Biochemist: Our target is a helix-turn-helix domain-containing protein, and our binder is a nanobody. Residues are numbered sequentially along each chain. Here are the sequences.
Target: MTTTDQARPFRLVLTVEEAADRLGIGRTLMYALVSAGEVESVRIGRLRRVPTDALDDYVLRLRTLGGAA
Starting nanobody: QVQLVESGGGLVQPGGSLRLSCAASGSSVKLGTVGWYRQAPGEQRESVASMMAFVPPQYADSVKGRFTISRDNAKNTVALQMNSLKPEDTAVYYCHAISFSGGRRNDYWGQGTQVTVSS

Here is the predicted structure of the unmutated complex.
């Protein structure tokens, strides 16, 4: 089976489609959120990816006024 | 690099109105969530209003119905319309913005503008 020596699921970056699925929204809305500057994305070469903690940050901002307590 | 500059603060009587404006410079950076915070002397900074894409603006309970946040993406500005002002609204008001330029979250703050509500 795969290595477990640092022993946690490494969902460091997601495709835009995977990120959308994680939030329970459509791909089109996820692209719109990235384009609007609400959800972080990075590029690895020509690939666009969404870091997993970017989704946590977005959800926190939805849940709290201004995202800073 | 983004700079936020507030304007529109000043002295106003209770019941009066002010419109704060915040201009963002360093123009290539896409701003996501924007908002306004305030801090009165001896108090912690508190969020007043926040604006995220595709959701309704959010407000602190103490200002709902009196304050309106808006933005103009073409001019890269954010505004706070403050009506029915009360002495307890006296504070330094700060513009705030979040961007993800360079692949990480950056928080930008303005220098603050004083709002004083007093007879």
């Amino acid at each position: 089976m795969t290595t477990t020596d640092q022993a946690r699921p490494f969902r460091l970056v997601l495709t835009v489609e995977e990120a959308a699925d994680r939030l329970g929204i459509g791909r089109t809305l996820m692209y719109a959120l990235v384009s609007a500057g609400e959800v972080e994305s990075v590029r690895i070469g020509r690939l666009r990816r969404v870091p997993t903690d970017a989704l946590d940050d977005y959800v926190l901002r939805l849940r709290t006024l201004g995202g800073a307590a | 690099q983004v700079q936020l500059v507030e304007s529109g603060g000043g002295l106003v009587q209770p019941g009066g109105s002010l419109r704060l404006s915040c201009a963002a410079s360093g123009s290539s950076v896409k701003l996501g969530t924007v908002g306004w915070y305030r801090q009165a002397p001896g108090e912690q900074r508190e969020s007043v209003a926040s604006m995220m894409a595709f959701v309704p603006p959010q407000y602190a309970d103490s200002v709902k119905g009196r304050f309106t946040i808006s933005r103009d993406n073409a001019k890269n500005t954010v505004a706070l319309q403050m009506n029915s002002l009360k002495p307890e609204d006296t504070a330094v008001y700060y513009c705030h913005a979040i961007s993800f330029s360079g692949g990480r979250r950056n928080d930008y703050w303005g220098q603050g503008t004083q709002v004083t509500v007093s007879s």
How does the parent sit?

Structural biologist: Everything here is computed, not measured: both the structures and the changes in binding come from a structure prediction model, which scores the interface of each mutant. In the modelled complex, CDR2 does much of the work. Binder Phe54 rests against target Leu29, Ala32 and Leu33, Met52 covers Tyr58, Arg61 and Leu62, and Ala53 makes a backbone hydrogen bond to Glu38. In CDR1, Thr33 hydrogen-bonds to Glu38 and Arg61, while Lys30 reaches Ser35 and Ala36. In CDR3, Phe100 lies on Gly37 and Glu40, and Arg105 forms a salt bridge with Asp57.

Biochemist: Take T33S in CDR1 with G103N and R105Y in CDR3. Should this triple mutant be considered a gain-of-binding variant?

Structural biologist: No, it is predicted to lose a great deal of binding, so the parent stays. Thr33 hydrogen-bonds to target Glu38 and Arg61, Gly103 only grazes Glu40, Ser41 and Val42, and Arg105 pairs with Asp57. The model can't place the mutant with confidence, so its new contacts are unknown. Tyrosine can't replace arginine's positive charge, which may contribute, but three substitutions share the blame.

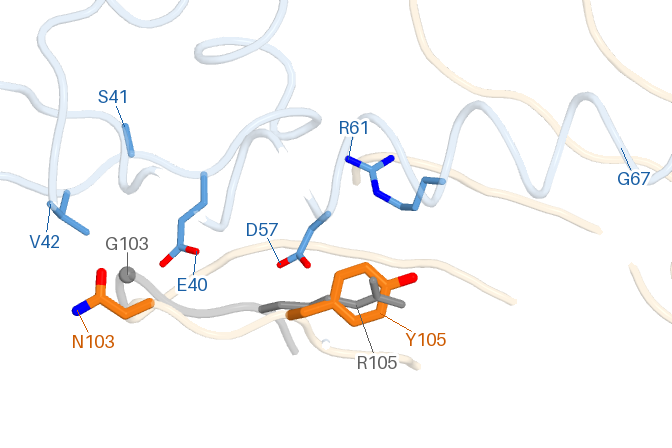
R105Y and G103N with target Glu40, Ser41, Val42, Asp57, Arg61 and Gly67; the old side chain is gray, the new one orange and the target blue. Here and below, any dashes link polar atoms that lie close in one sampled model; a bond that most other predictions lack is treated as absent in the text.

Biochemist: Now R105K alone, in CDR3. Honestly, is it bad news for binding?

Structural biologist: Yes, binding is expected to suffer plainly, and the parent is kept. Arg105 has a salt bridge to target Asp57, with the like charge of Arg61 close by. Lysine is also positive, yet the model loses its confident placement. Charge alone therefore seems insufficient; arginine's larger, differently shaped head group may matter too.

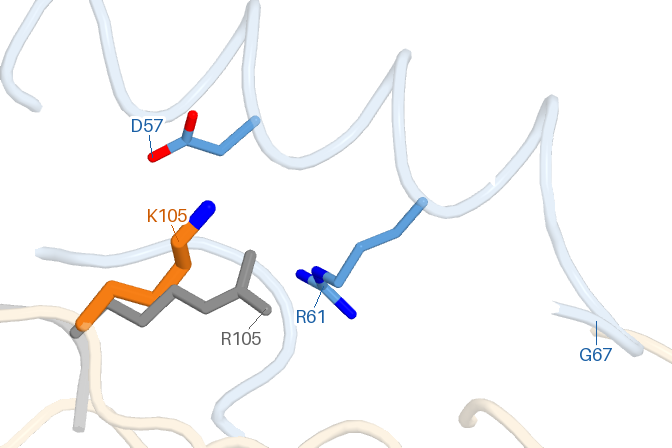
R105K with target Asp57, Arg61 and Gly67.

Biochemist: Next, T33V in CDR1, Y59N in CDR2 and F100L in CDR3. Would ordering this mutant give me a better binder than I have now?

Structural biologist: No, a plainly worse one, by prediction, so we return to the parent. Thr33 bonds to target Glu38 and Arg61, Tyr59 lightly meets Leu65, and Phe100 covers Gly37 and Glu40. None of the replacements has a reliable modelled position. Valine can't make threonine's side-chain hydrogen bonds, a plausible part of the loss, though the three effects can't be separated.

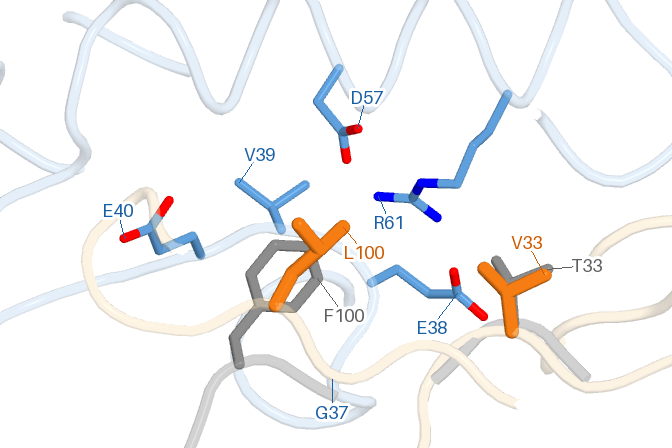
F100L and T33V, laid onto the earlier design's pose, with target Gly37, Glu38, Val39, Glu40, Asp57 and Arg61.

Biochemist: Consider M52L and A53L in CDR2 with S99N in CDR3. Could you say whether this mutant attaches to the target better than before?

Structural biologist: Yes, it is predicted to attach plainly better, and it becomes the new parent. Leu52 keeps Met52's contacts with target Tyr58, Arg61 and Leu62 and adds Glu38. Leu53 retains the backbone hydrogen bond and packing at Glu38. Asn99, where serine had no steady contact, now lightly meets Ala36 and Gly37. Elsewhere, Val55 gains contact with Leu62, and Phe100 gains a backbone-to-backbone hydrogen bond with Gly37. Extra greasy surface in CDR2 may help, but no single substitution can claim the gain.

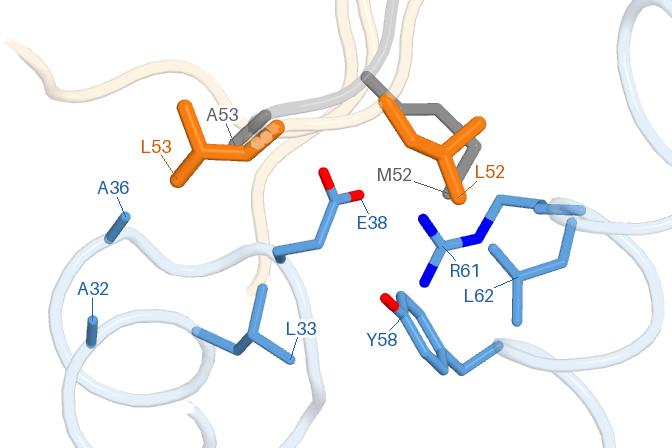
M52L and A53L with target Ala32, Leu33, Ala36, Glu38, Tyr58, Arg61 and Leu62.

Biochemist: On that new parent, we have G32S in CDR1, L52I in CDR2 and F100Y in CDR3. Is this a gain-of-binding variant?

Structural biologist: No, the model predicts a large loss, and the parent is unchanged. Gly32 lies lightly by target Ala36 and Glu38, Leu52 covers Glu38, Tyr58, Arg61 and Leu62, and Phe100 spans Gly37 to Glu40. The mutant's arrangement is too uncertain to read. Isoleucine is as greasy as leucine but shaped differently, and tyrosine adds a polar hydroxyl; either could hurt, as could the serine.

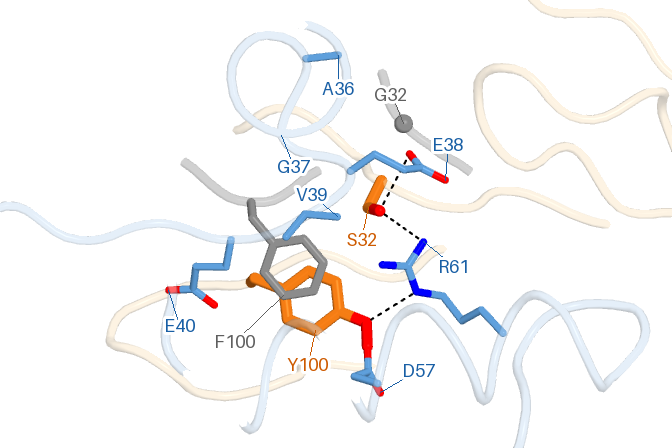
F100Y and G32S with target Ala36, Gly37, Glu38, Val39, Glu40, Asp57 and Arg61.

Biochemist: What about G32R in CDR1 with S50D and L53A in CDR2? Is that bad news for binding?

Structural biologist: Yes, binding is predicted to fall sharply, so this mutant is dropped. In the parent, Gly32 makes slight contact with target Ala36 and Glu38, Ser50 does likewise with Leu65 and Gly66, and Leu53 holds Glu38. The mutant gives no dependable view of what replaces them. Arginine brings far more bulk than glycine, a possible problem, but the other two substitutions may contribute.

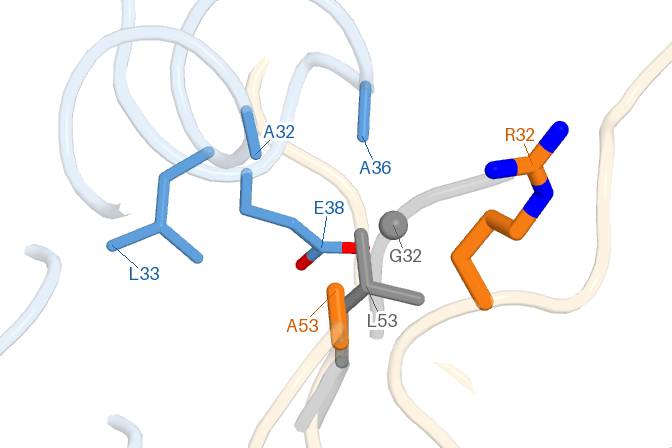
G32R and L53A with target Ala32, Leu33, Ala36 and Glu38.

Biochemist: Would ordering F100T, a single CDR3 substitution, give me a better binder?

Structural biologist: No, a plainly worse one is expected, and the parent remains. This time the model does place the mutant. Thr100 keeps the backbone hydrogen bond with target Gly37 and adds one from its side chain to Gly37's backbone, while Lys30 regains its bond to the backbone of Ser35. What goes is Phe100's packing on Glu38 and Val39; only Gly37 and Glu40 are still covered. The smaller side chain probably gives up more surface than the new hydrogen bonds repay.

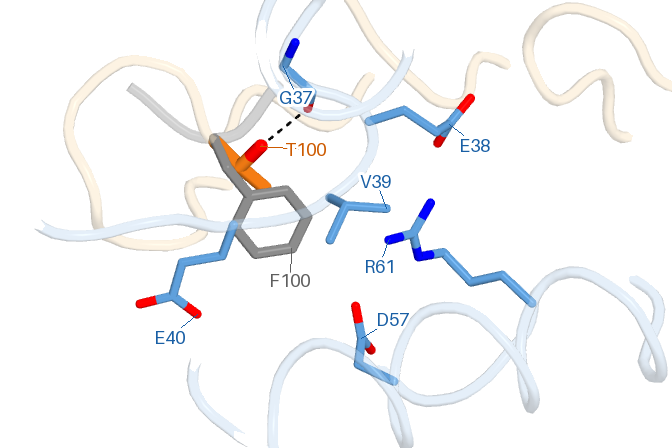
F100T with target Gly37, Glu38, Val39, Glu40, Asp57 and Arg61.

Biochemist: Then G32K and T33R in CDR1 with R105S in CDR3. Does the binder attach better after these?

Structural biologist: No, much less well, according to the prediction, and we keep the parent. There, Gly32 skims target Ala36 and Glu38, Thr33 hydrogen-bonds to Glu38 and Arg61, and Arg105 now only lightly meets Asp57. The mutant's contacts can't be read reliably. One possible reason is T33R, which puts a positive charge where threonine meets Arg61, but its share can't be isolated.

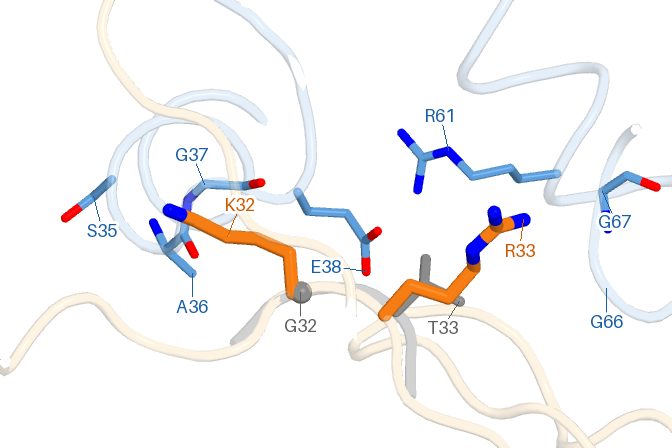
T33R and G32K, laid onto the earlier design's pose, with target Ser35, Ala36, Gly37, Glu38, Arg61, Gly66 and Gly67.

Biochemist: Should F54S and Y59R in CDR2, plus N99S in CDR3, count as a gain-of-binding variant?

Structural biologist: No, a heavy loss is predicted, so the parent holds its place. Phe54 packs against target Leu29, Ala32 and Leu33, whereas Tyr59 and Asn99 make only slight contacts, with Leu65 and with Ala36 and Gly37. No trustworthy pose emerges for the mutant. Small, polar serine is a poor substitute for an aromatic ring on a greasy patch, which may explain much of this, though the trio was changed together.

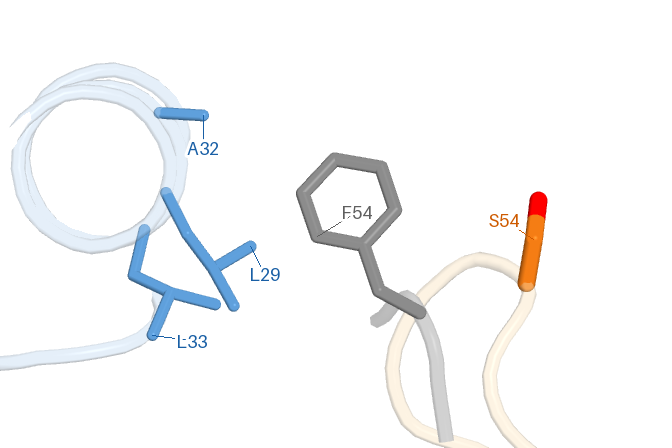
F54S, laid onto the earlier design's pose, with target Leu29, Ala32 and Leu33.

Biochemist: G32K in CDR1 with L53F and F54R in CDR2: good news or bad for binding?

Structural biologist: Bad news, with binding predicted to drop steeply; the parent stands. Gly32 is lightly placed near target Ala36 and Glu38, Leu53 packs on Glu38, and Phe54 meets Leu29, Ala32 and Leu33. The model is unsure where the new side chains go. F54R sets a charge against that hydrophobic trio, a likely handicap, but the other changes could add to it.

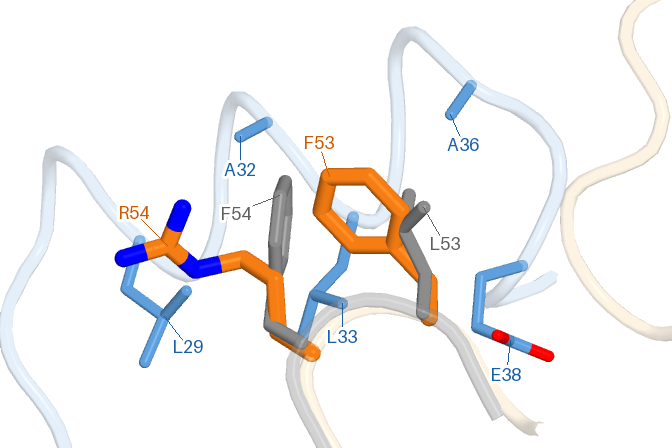
F54R and L53F, laid onto the earlier design's pose, with target Leu29, Ala32, Leu33, Ala36 and Glu38.

Biochemist: Let's isolate G32R in CDR1. Would I get a better binder by ordering it?

Structural biologist: No, a much worse one, the model suggests, and the parent is retained. Gly32 makes only slight contact with target Ala36 and Glu38, and the mutant has no clear placement. Since this is a single substitution, the loss belongs to it. Arginine's bulk is the likeliest culprit, because its charge should, if anything, suit Glu38.

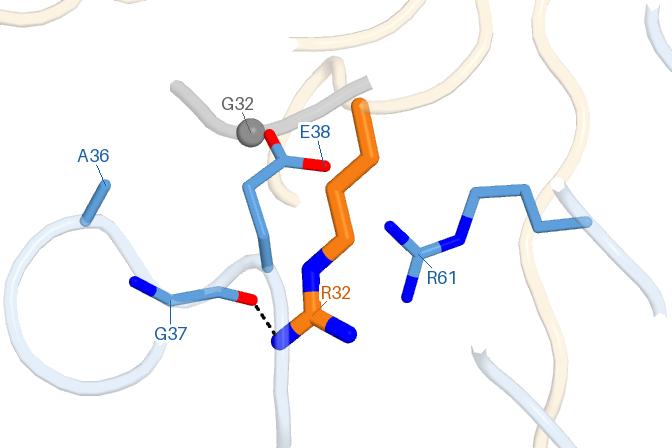
G32R with target Ala36, Gly37, Glu38 and Arg61.

Biochemist: And L52Y alone, in CDR2: does the binder attach to the target better than before?

Structural biologist: No, far less well in the prediction, so Leu52 stays. It packs on target Glu38, Tyr58, Arg61 and Leu62; where Tyr52 would settle is unclear. Tyrosine is larger and carries a polar hydroxyl, so it may simply fit this spot poorly.

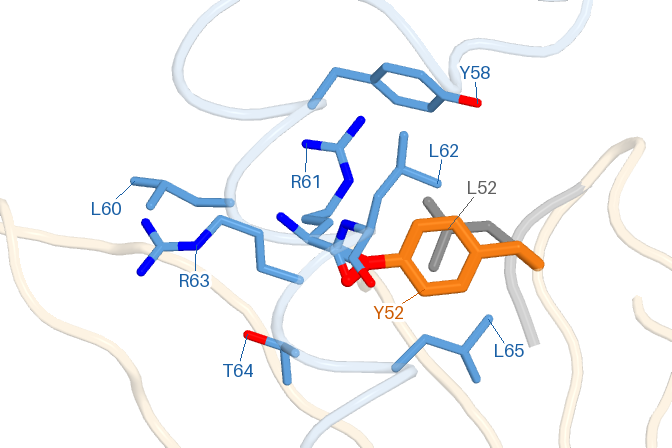
L52Y with target Tyr58, Leu60, Arg61, Leu62, Arg63, Thr64 and Leu65.

Biochemist: F54G, also alone in CDR2. Is it a gain-of-binding variant?

Structural biologist: No, it is predicted to lose binding heavily, and the parent keeps Phe54. That ring covers target Leu29, Ala32 and Leu33. Glycine has no side chain to cover them, and the model no longer finds a convincing arrangement. The loss of hydrophobic surface is the natural inference.

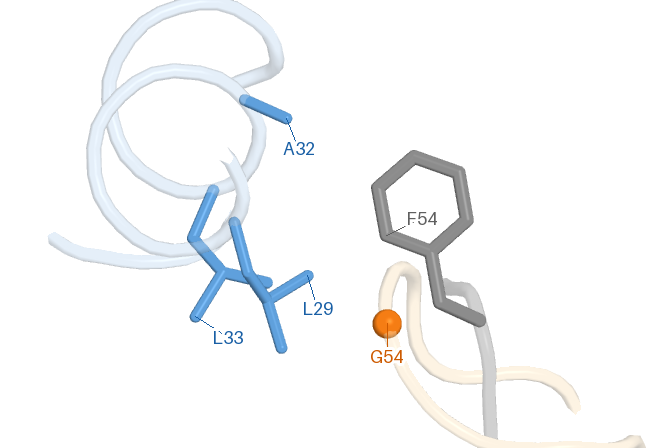
F54G with target Leu29, Ala32 and Leu33.

Biochemist: How about T33Q in CDR1 with L52Y and L53K in CDR2? Bad news for binding?

Structural biologist: Yes, a severe drop is predicted, and the parent carries on. Thr33 and Leu53 both engage target Glu38, Thr33 also bonds to Arg61, and Leu52 covers Glu38, Tyr58, Arg61 and Leu62. The fate of these contacts is unresolved. L52Y is already predicted to be very damaging by itself, so it could account for much of this; the other two remain untested alone.

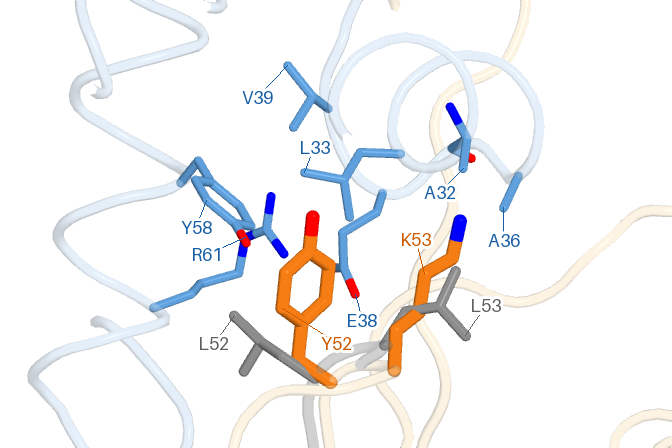
L52Y and L53K, laid onto the earlier design's pose, with target Ala32, Leu33, Ala36, Glu38, Val39, Tyr58 and Arg61.

Biochemist: Would G32S in CDR1 with L53T and F54N in CDR2 make a better binder to order?

Structural biologist: No, a far worse one is expected, so nothing carries forward. Gly32 sits lightly by target Ala36 and Glu38, Leu53 packs on Glu38, and Phe54 lies on Leu29, Ala32 and Leu33. The mutant can't be positioned with any assurance. Two greasy side chains become polar at once, a plausible cause, though it can't be divided between them or separated from G32S.

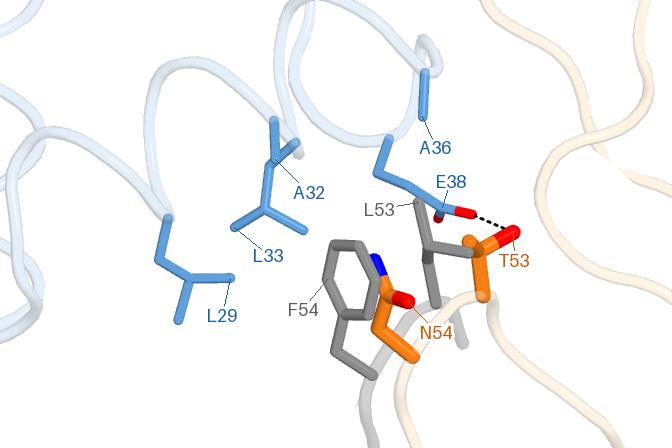
L53T and F54N with target Leu29, Ala32, Leu33, Ala36 and Glu38.

Biochemist: Back to CDR3 with R105N by itself. Does the binder attach better?

Structural biologist: No, the prediction is much weaker attachment, and Arg105 remains. In this parent it makes only slight contact with target Asp57, so the contacts alone don't explain so large a loss. Asparagine is shorter and uncharged, which may remove a useful attraction to Asp57, but the mutant's own placement is uncertain.

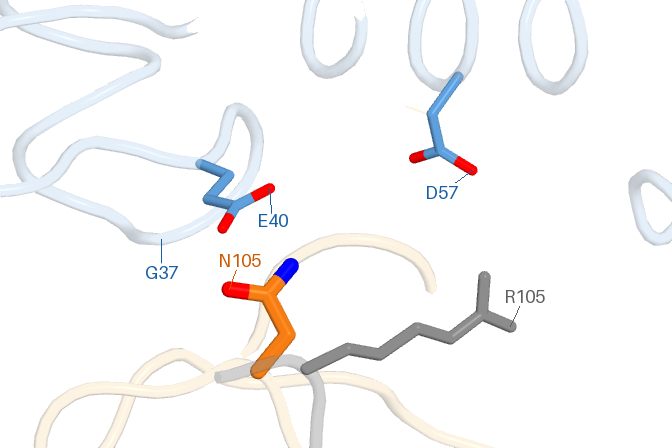
R105N, laid onto the earlier design's pose, with target Gly37, Glu40 and Asp57.

Biochemist: G32V in CDR1 with F54N and V55L in CDR2: does this combination gain binding?

Structural biologist: No, it is predicted to lose much of it, leaving the parent in place. Gly32 lightly meets target Ala36 and Glu38, Phe54 covers Leu29, Ala32 and Leu33, and Val55 packs on Leu62. The mutant offers no firm picture of its interface. Polar asparagine is a poor match for Phe54's hydrophobic neighbors, a reasonable partial explanation; V55L can't be judged from this mixture.

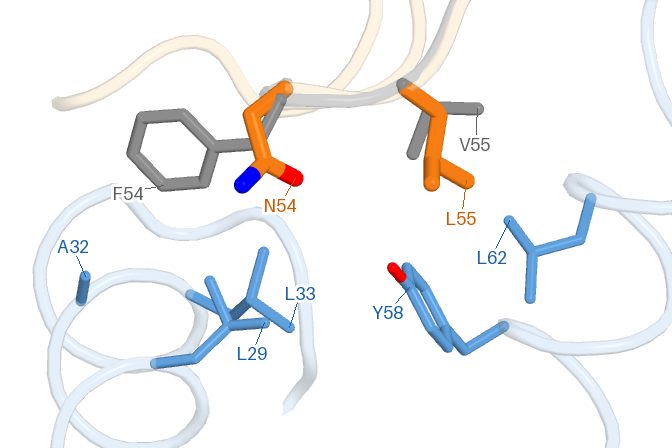
F54N and V55L, laid onto the earlier design's pose, with target Leu29, Ala32, Leu33, Tyr58 and Leu62.

Biochemist: Q58K is a single substitution near the end of CDR2. Honestly, is it bad news for binding?

Structural biologist: No, good news: binding is predicted to rise plainly, and this mutant becomes the parent. Gln58's side chain hydrogen-bonds to the backbone of target Arg61 and Leu62 and packs on Leu65. Lys58 instead bonds to the backbone of Thr64 and packs on Leu65 and Gly66. Around it, Ser50 gains a hydrogen bond to Leu65's backbone, and both Ser50 and Leu52 now pack on Leu65. The cost is Tyr37's bond to Gly66's backbone and Ser47's packing on Leu65. Lysine's longer side chain may suit this stretch better.

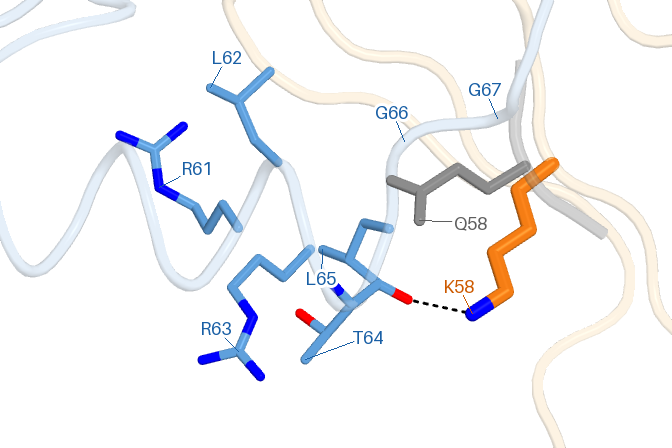
Q58K with target Arg61, Leu62, Arg63, Thr64, Leu65, Gly66 and Gly67.

Biochemist: Starting from that parent, would ordering K58T give me a better binder?

Structural biologist: No, a plainly worse one is predicted, so Lys58 stays. Thr58's side chain hydrogen-bonds to the backbone of target Gly66 and Gly67 and packs on Gly66, but the bond to Thr64 and the packing on Leu65 are gone. Threonine is shorter, and its extra hydrogen bond apparently doesn't make up for the lost reach.

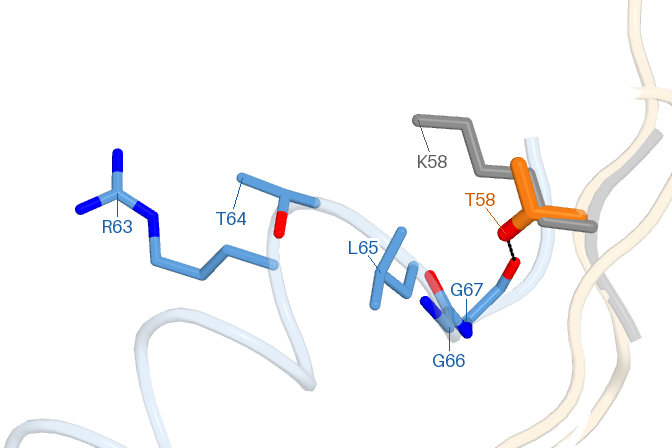
K58T with target Arg63, Thr64, Leu65, Gly66 and Gly67.

Biochemist: So which design comes out on top?

Structural biologist: The Q58K mutant, which also carries M52L, A53L and S99N. It is predicted to bind far better than the starting design, with moderate confidence in its interface.
Final nanobody: QVQLVESGGGLVQPGGSLRLSCAASGSSVKLGTVGWYRQAPGEQRESVASMLLFVPPKYADSVKGRFTISRDNAKNTVALQMNSLKPEDTAVYYCHAINFSGGRRNDYWGQGTQVTVSS

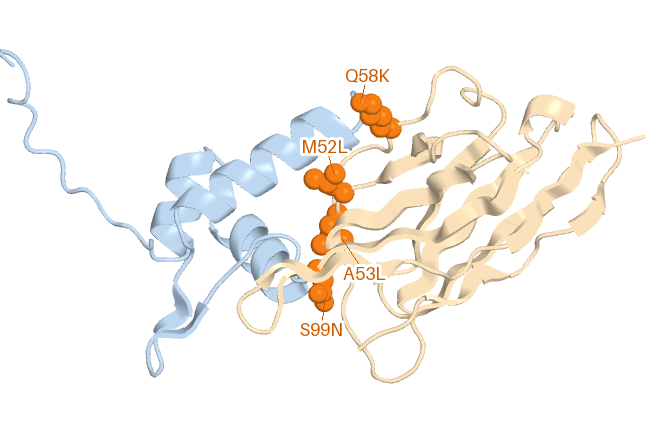
The whole final complex, target pale blue and binder pale orange, with side chains that differ from the start as orange spheres.

Biochemist: What does this target want from a binder, then?

Structural biologist: The predictions favor a greasy CDR2 centre. Position 54 needs a large hydrophobic side chain for target Leu29, Ala32 and Leu33: glycine fails alone, and serine, arginine and asparagine fail in combinations. At 52, leucine suits the surface around Tyr58, Arg61 and Leu62, while tyrosine is costly. Leucine at 53 belongs to a favorable set, but its own value is unproven.

At 58, a long side chain that can hydrogen-bond serves best: lysine beats both glutamine and threonine, reaching Thr64's backbone while covering Leu65 and Gly66.

In CDR3, keep arginine at 105, facing Asp57, since even lysine is predicted to be worse. Keep phenylalanine at 100, where threonine alone loses ground; leucine and tyrosine appear only in losing combinations.

In CDR1, leave glycine at 32. Arginine alone is very harmful there, and serine, lysine and valine fare badly in company. Threonine at 33 is worth keeping for its bonds to Glu38 and Arg61, though no substitution there is tested alone.

Above all, avoid polar or charged side chains against the Leu29–Leu33 patch, and bulk at position 32. Whether any of these designs really binds is still unknown.